The surface this binder covers is a mixed patch of a GAF domain from Pseudomonadota: greasy side chains and a run of exposed backbone, with several arginines around them. GAF domains are a widespread fold, often found in sensory and signaling proteins. The binder is a nanobody, and it meets the patch with all three of its CDR loops. Both the structures and the outcomes described here are computed by a structure prediction model; no assay has measured any of them. Residues are numbered sequentially along each chain, not by an antibody scheme.

Target sequence: MSTLLCKVMAFQPQEGDFLMIAGVGWKPGYVGHARAGADLESPAGFAFQTRRAVISNHLQAEARFRTPRILADHNVKRAINVVLLVADEPYGVLEVDSPLDGRFTEADLAFMRPLPIS

Starting nanobody sequence: QVQLQESGGGLVQAGGSLRLSCAVSGSISSFIILDWYRQAPGKQRELVASLIRGQPAEYADSVKGRFTITRDNAKNTVYLQMNSLKPEDTAVYYCHALRLGSSGRVPSEDYWGQGTQVTVSS

Co-folded model of the target and the binder:
Amino acid sequence: MSTLLCKVMAFQPQEGDFLMIAGVGWKPGYVGHARAGADLESPAGFAFQTRRAVISNHLQAEARFRTPRILADHNVKRAINVVLLVADEPYGVLEVDSPLDGRFTEADLAFMRPLPIS
Amino acid sequence: QVQLQESGGGLVQAGGSLRLSCAVSGSISSFIILDWYRQAPGKQRELVASLIRGQPAEYADSVKGRFTITRDNAKNTVYLQMNSLKPEDTAVYYCHALRLGSSGRVPSEDYWGQGTQVTVSS
């Protein structure tokens, strides 16, 4: 928990993918520039399209999703993704990541879900 | 416009069984998620059971081993078999479906039924 990373991935309608528009803990050059797929085979894409939070506590053994390049580049082992809604429409995803062994739980979602964006 | 219609609710004694049906007016195979939710008076709506394409069925802990979600693509129908019913299962049960969004166009479309009452007497 002392080494958590977090980011906001905003969906880009014209490109059809995500752009990292905000974040903490990422290497220089990522925020404002890093992109990731928004399809159902990524944790963030799945959370975005289904509006279901995704808890991935073992990314290296994850069968549901491909691990995004951004997470691999930072040796992220676990992640939690929650859709961000603006005026009830999906805008993007809030993601919390950790390179350390551990467990995200449903209790952690409670701190993320009621995060309105005006 | 896709419509979802639940049926099969009713009054049942504790320990009994009910089978809920959700008829879908469109092709059920176009949906990536087919769910049952429930909402008891004064409580938030909660997910009960979920069919997600390519994944095993998932259940709320409170219903595991007692409820089974299935689908019949030929009849465009989703079912919830509810066994060993308890008074705590009393709620309005809602069918929910989510259609896959196109790459580059988001978001996915979700649809809700009107609900069917299930009442379990002690």

In the starting model, the binder's CDR1 places I32 on the target's L40, I33 on T50 and R52, and D35 in a salt bridge with R52. From CDR2, S50 hydrogen-bonds to R52, I52 packs on F46 and Q55 on R64. CDR3 sets L98 on T50, L100 on L40 and P107 on P90, while S108 hydrogen-bonds along the backbone at Q49 and R51 and D110 forms a salt bridge with R51. This is the first template.

The first variant carries two swaps, I32Y in CDR1 and G104Q in CDR3. I32 rests on the target's L40, while G104 has no steady contact. On this prediction, I32Y with G104Q would make binding far stronger, and the pair becomes the template. Y32 now packs on T50 and Q104 on D39, and the binder's L98 and D110 both settle against R51. Contacts from I33 to R52, I52 to F46 and Q55 to R64 disappear. Glutamine may help by offering a side chain where glycine has none, but the two swaps can't be separated.

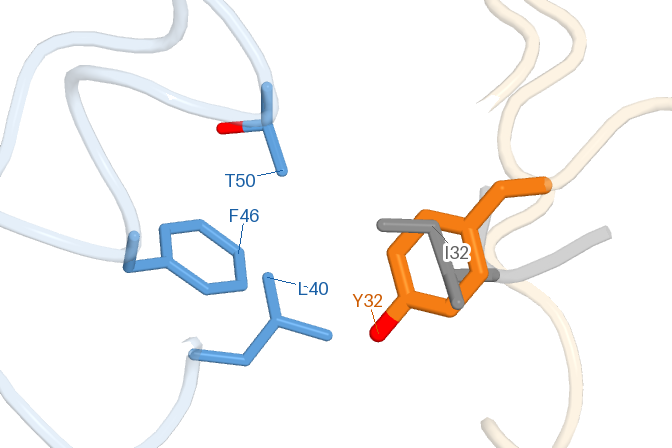
Close-up of I32Y with the target's L40, F46 and T50; the old side chain is gray, the new one orange and the target's residues blue. Throughout, dashed lines are the polar contacts of just the one model drawn; the text follows the consensus of the predictions, so the two can differ.

Next comes D110P, near the end of CDR3. D110 packs on the target's R51 and forms a salt bridge with it. By the model's reckoning, the D110P variant is a stronger binder than the template, and it takes over that role. P110 still packs on R51, without the salt bridge. Elsewhere, Q104 gains F11, A38 and a side-chain hydrogen bond to the backbone of G16, while P107 lets go of P90. The new Q104 contacts may more than repay the lost charge pair, though the contacts alone don't prove it.

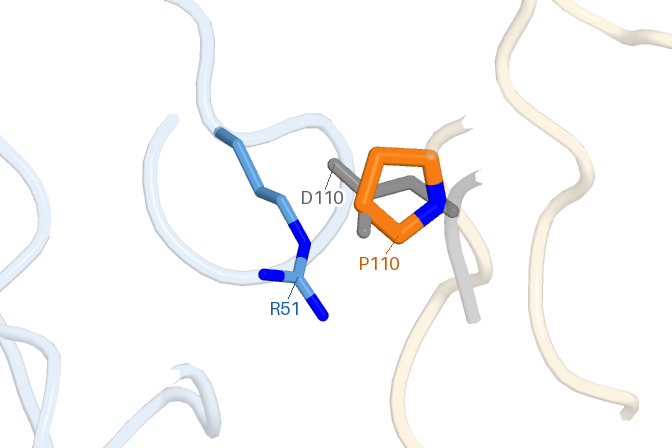
Close-up of D110P with the target's R51.

Y32I returns position 32 to isoleucine. In the template, Y32 packs on the target's T50. With Y32I in place, the binder appears to underperform the template by a wide margin, so the template is kept. I32 makes only marginal contact with L40, F46 and T50. I52 regains F46, Q55 regains R64 and R105 reaches P13, but Q104 loses its bond to G16 and S108 loses its hydrogen bonds to R51. The likely cost is in those lost polar contacts, which seem to outweigh the extra packing.

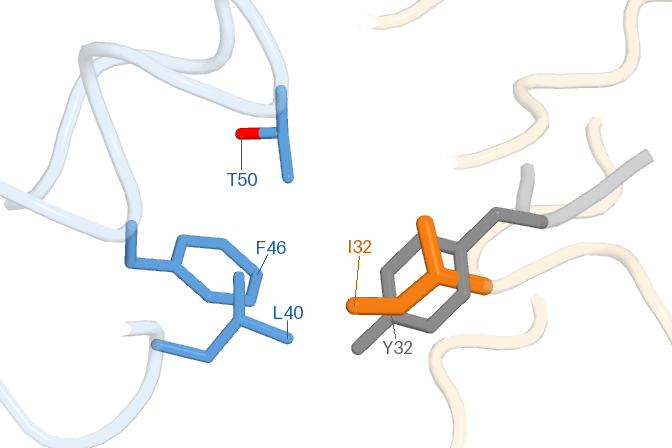
Close-up of Y32I with the target's L40, F46 and T50.

The next variant combines D35Q, Q104R and S108Y. D35 holds the salt bridge with the target's R52. Q104 packs on F11, A38 and Q49 and bonds to the backbone of G16. S108 hydrogen-bonds to R51 and, through its side chain, to the backbone of Q49. The interface with the target after these three swaps is plausibly far less stable, and the template doesn't change. The model gives no trustworthy placement, so no new contacts can be read. Losing the negative charge facing R52 is one probable liability, but the blame can't be divided.

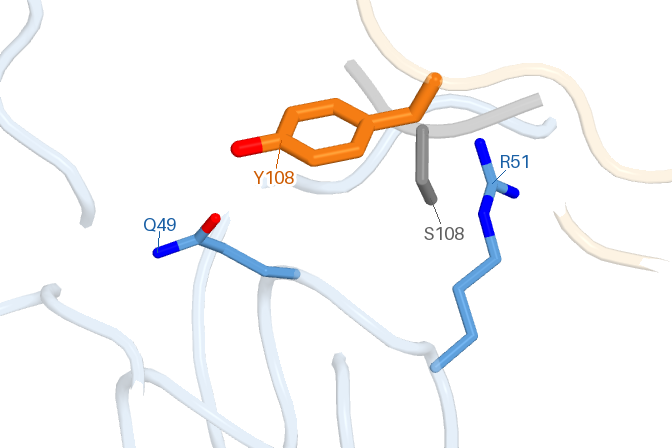
Close-up of S108Y, the variant laid onto the earlier design's pose, with the target's Q49 and R51.

Another triple follows: I33K, R105I and S108R. I33 packs on the target's T50 and R52. R105 packs on F11, and its side chain hydrogen-bonds to the backbone of P13 and Q14. S108 has the same bonds to Q49 and R51 as before. Computed for I33K, R105I and S108R: far weaker binding to the target. The template stands. Again the pose is too uncertain to read. Two of the swaps bring positive charge close to target arginines, so repulsion is a reasonable suspicion, though no single swap is isolated.

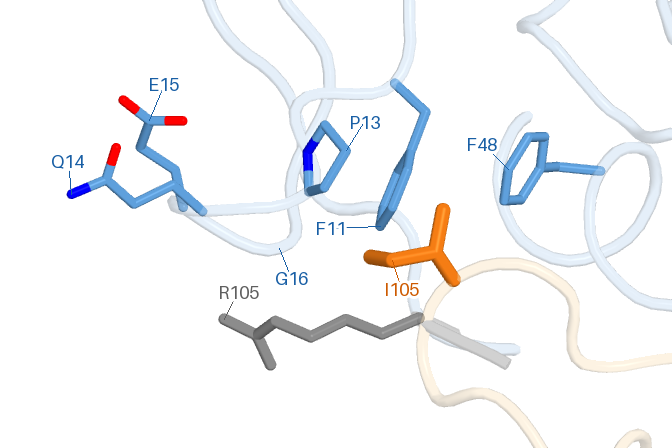
Close-up of R105I, the variant laid onto the earlier design's pose, with the target's F11, P13, Q14, E15, G16 and F48.

Y32I now reappears, joined by I33V and V106R. Y32 packs on the target's T50, I33 on T50 and R52, and V106 has no steady contact. The Y32I, I33V, V106R variant is predicted to be the stronger binder, and it becomes the template. I32 packs on L40, Q49 and T50, V33 keeps T50, and the backbone of R106 hydrogen-bonds to Q49. I52 now packs on F46, T50 and R52, while Q104 gives up F11, A38 and G16. Since Y32I alone was predicted to do badly, one or both companions presumably make isoleucine workable here.

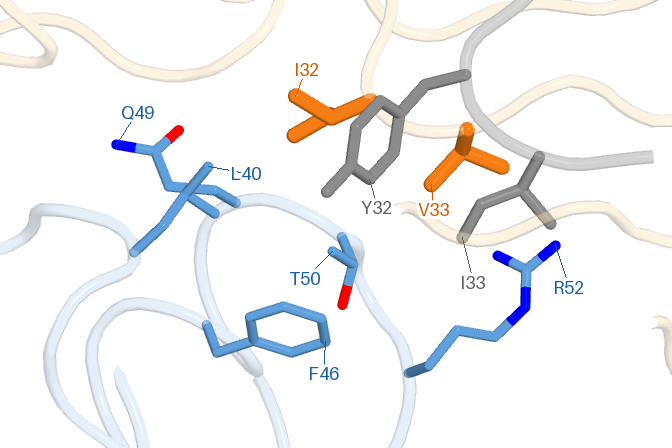
Close-up of Y32I and I33V with the target's L40, F46, Q49, T50 and R52.

Q104W puts a large aromatic in CDR3. In the new template, Q104 packs on the target's D39 and L40, and its side chain hydrogen-bonds to the backbone of L40. On this prediction, Q104W would make binding weaker, and the template holds. W104 packs on A38 and D39, its own backbone bonds to Q49, and P107 regains P90. What goes missing is glutamine's grip on L40, which the bulkier ring probably doesn't replace.

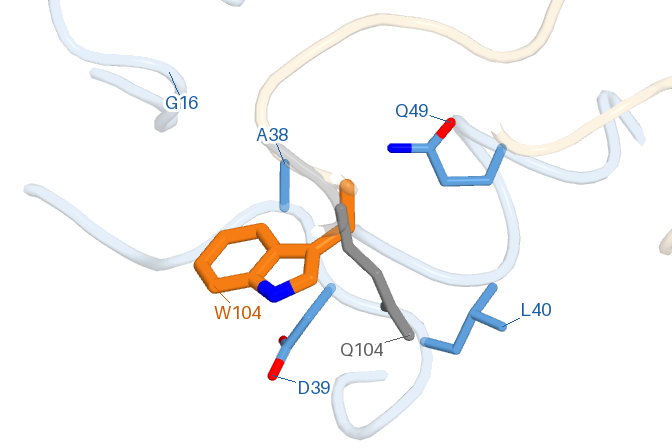
Close-up of Q104W with the target's G16, A38, D39, L40 and Q49.

S102G trims a CDR3 side chain that has no steady contact with the target. By the model's reckoning, the S102G variant is about as good a binder as the template, which is retained. G102 touches nothing steadily either, and no other contact changes. That fits a position away from the interface, where a small polar side chain has little to contribute.

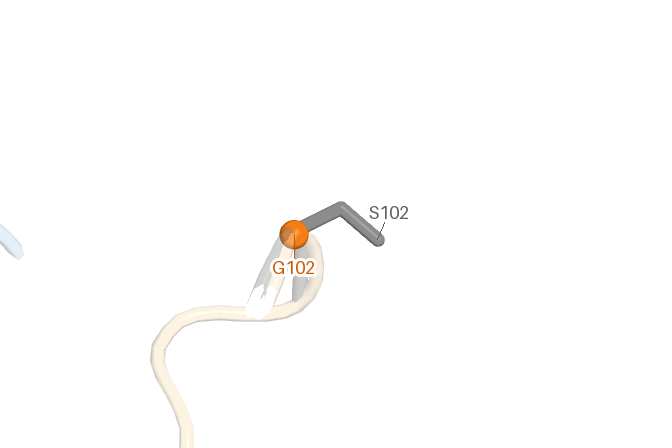
Close-up of S102G, with no target residue close enough to be drawn.

S108Q lengthens a polar side chain. S108 packs on the target's Q49, bonds through its side chain to the backbone of Q49, and through its own backbone to Q49 and R51. With S108Q in place, the binder appears to underperform the template badly, and the template stays. Q108 does find partners: the backbone of F48 and Q49, plus R51 and P90. Yet the bonds from its own backbone are gone, and so are the contacts of I32 and Q104 with L40. The longer side chain probably costs the loop its close fit.

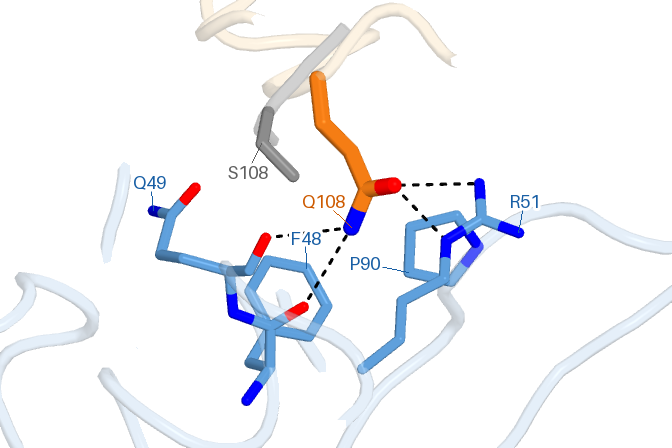
Close-up of S108Q with the target's F48, Q49, R51 and P90.

Q104R and P107L come together. Q104 has its contacts with the target's D39 and L40, and P107 packs on F11 and F48. The interface with the target after Q104R and P107L is plausibly far less stable, so the template carries on. There is no reliable pose to interpret. An arginine near D39 looks attractive on charge alone, so the contacts leave this result unexplained.

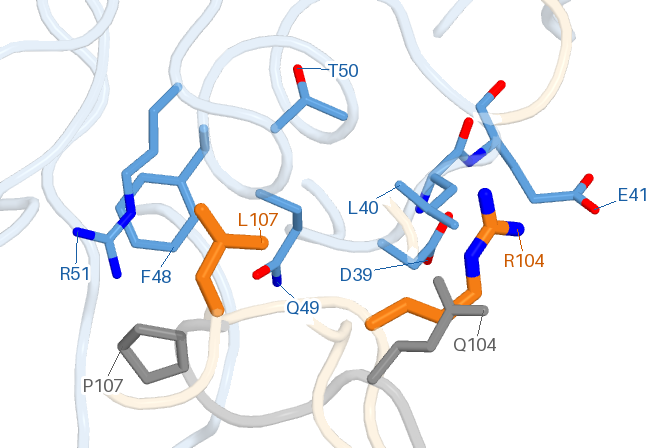
Close-up of P107L and Q104R, the variant laid onto the earlier design's pose, with the target's D39, L40, E41, F48, Q49, T50 and R51.

The next variant has R53Q in CDR2 with L98M and E109D in CDR3. R53 only grazes the target's L40 and F46, E109 only grazes R51, and L98 packs on T50 and R51. Computed for R53Q, L98M and E109D: far weaker binding to the target. The template is unchanged. The new contacts can't be trusted. L98 has the most to lose, and methionine's more flexible chain may pack less well, but this variant can't isolate it.

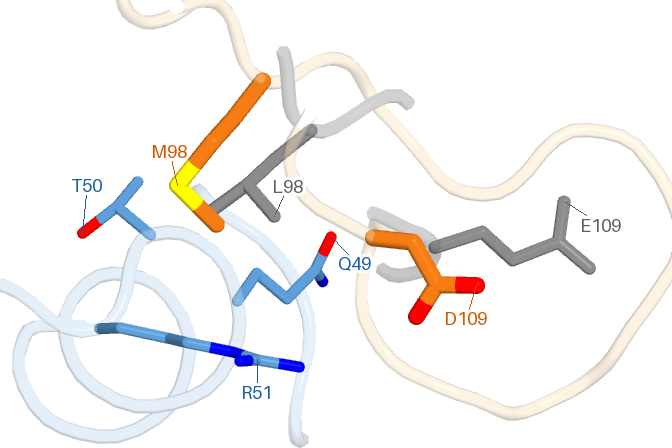
Close-up of L98M and E109D with the target's Q49, T50 and R51.

P107A shrinks a CDR3 residue that packs on the target's F11 and F48. The P107A variant is predicted to bind about as strongly as the template, which remains in place. A107 keeps F48 and loses F11. A small nonpolar side chain seems to be enough here, with the F11 contact adding little.

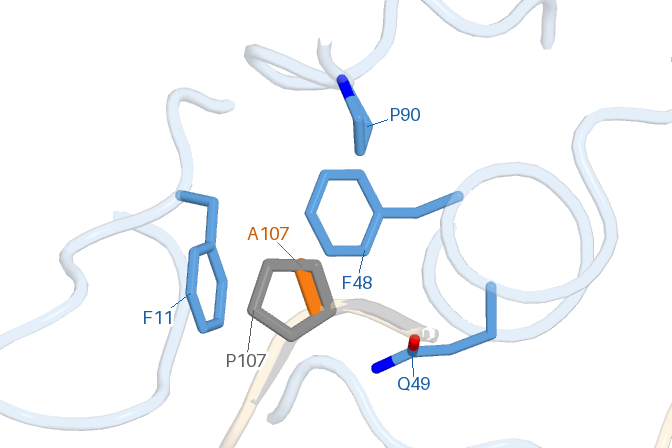
Close-up of P107A with the target's F11, F48, Q49 and P90.

L100H puts a polar ring in CDR3 where L100 packs on the target's L40 and Q49. On this prediction, L100H would make binding weaker, and the template is kept. H100 holds both contacts and adds a hydrogen bond to Q49, but Q55 loses F46 and Q104 loses L40. Histidine is probably too polar to match leucine against L40, and one extra bond doesn't seem to make up for it.

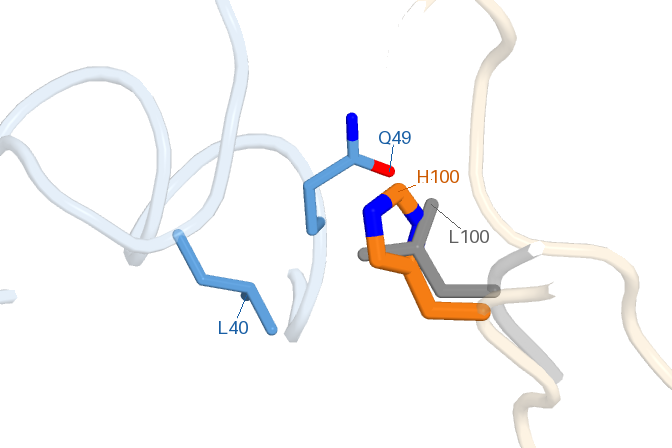
Close-up of L100H with the target's L40 and Q49.

D35Q now stands alone, at the CDR1 residue that forms the salt bridge with the target's R52. By the model's reckoning, the D35Q variant is a far weaker binder than the template, which stands. Q35 scarcely meets R52, the whole pose shifts, S50 loses its hydrogen bond to R52 and I52 loses T50. Glutamine is close in size to aspartate but carries no charge, so the missing salt bridge is the likely cause.

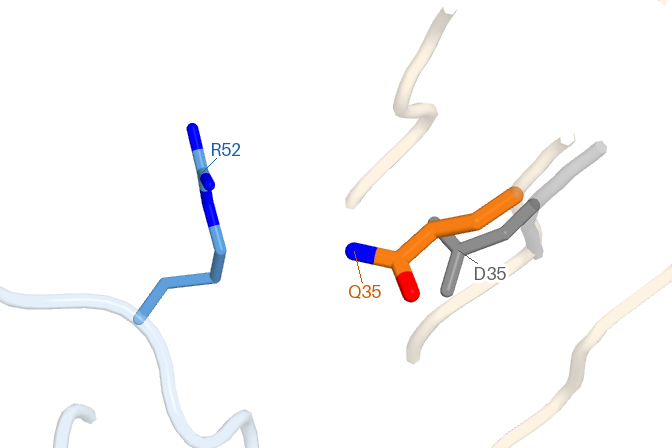
Close-up of D35Q with the target's R52.

L98H and P110L change two CDR3 positions. L98 packs on the target's T50 and R51, and P110 touches R51 only lightly. With L98H and P110L in place, the binder appears to fall far short of the template, so nothing is carried forward. No dependable pose emerges. Histidine is a poorer greasy contact than leucine, which may matter, but either swap could be responsible.

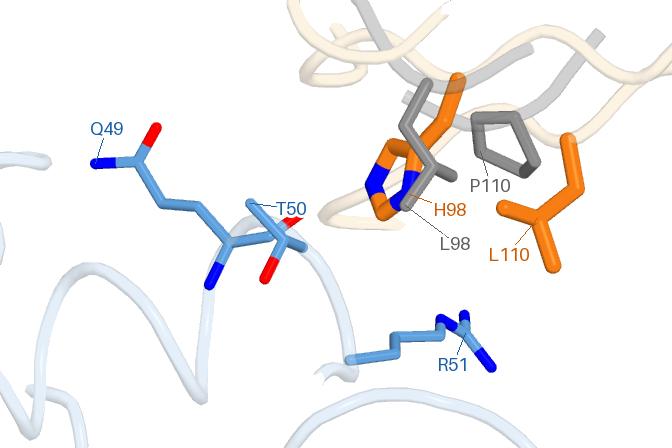
Close-up of L98H and P110L with the target's Q49, T50 and R51.

D35P and L100M pair a CDR1 swap with a CDR3 swap. D35 forms the salt bridge with the target's R52, and L100 packs on L40 and Q49. The interface with the target after D35P and L100M is plausibly far less stable, and the template is not replaced. The new contacts can't be read with confidence. Proline, like glutamine, has no charge to offer R52, which may explain part of the loss; the share due to L100M is unknown.

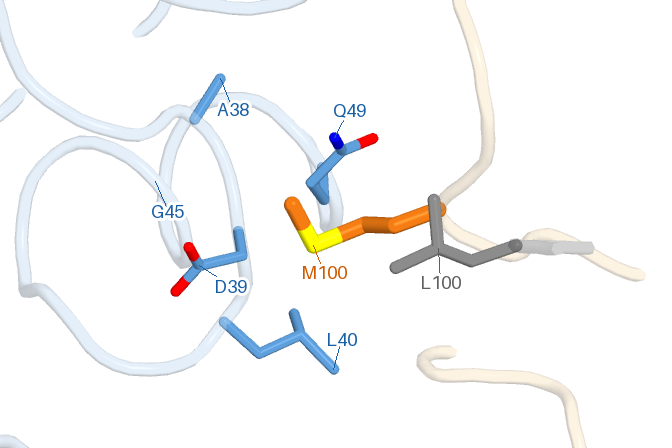
Close-up of L100M, the variant laid onto the earlier design's pose, with the target's A38, D39, L40, G45 and Q49.

The best design overall is the Y32I, I33V, V106R variant, predicted to bind far more strongly than the starting nanobody. It differs from the start by I33V, G104Q, V106R and D110P, with position 32 back to isoleucine.

Best design sequence: QVQLQESGGGLVQAGGSLRLSCAVSGSISSFIVLDWYRQAPGKQRELVASLIRGQPAEYADSVKGRFTITRDNAKNTVYLQMNSLKPEDTAVYYCHALRLGSSQRRPSEPYWGQGTQVTVSS

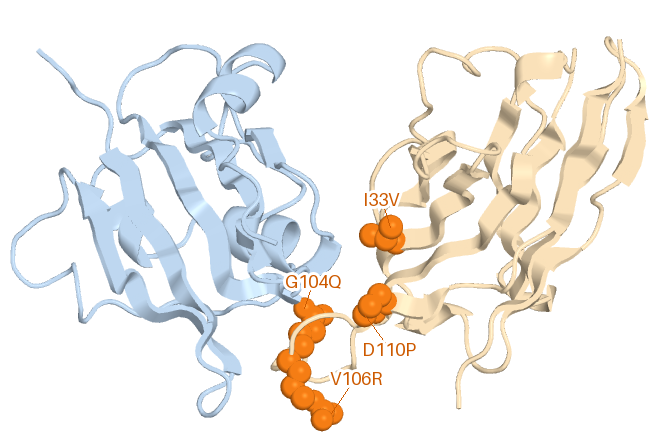
The whole final complex, with the target in pale blue, the binder in pale orange, and the side chains that differ from the start as orange spheres.

What the predictions favor, then, is a binder that answers the target's R52 with a negative charge. D35 is the clearest requirement: glutamine alone is predicted to be very costly, and both variants that combine a D35 swap with others also fare badly. S50 supports it with a hydrogen bond to R52, though it is never varied.

Around that anchor, the target's L40, F46 and T50 favor compact greasy side chains. I52, L98 and L100 fill this role; histidine at 100 is predicted to be worse, while the swaps at 98 were only seen in company. Isoleucine at 32 depends on its neighbors, so it is best judged together with positions 33 and 106.

Along Q49 and R51, the predictions favor keeping S108 small and polar. Glutamine there looks much worse, and tyrosine and arginine appear only in failing combinations. At 104, glutamine suits the stretch by D39 and L40 better than tryptophan, and arginine has no support so far. At 110, proline is favored over aspartate, so a salt bridge to R51 doesn't seem essential. Positions 102 and 107 appear to tolerate a smaller residue, which makes them sensible places for changes made for other reasons. The main things to avoid are removing the charge at 35 and adding bulk at 108.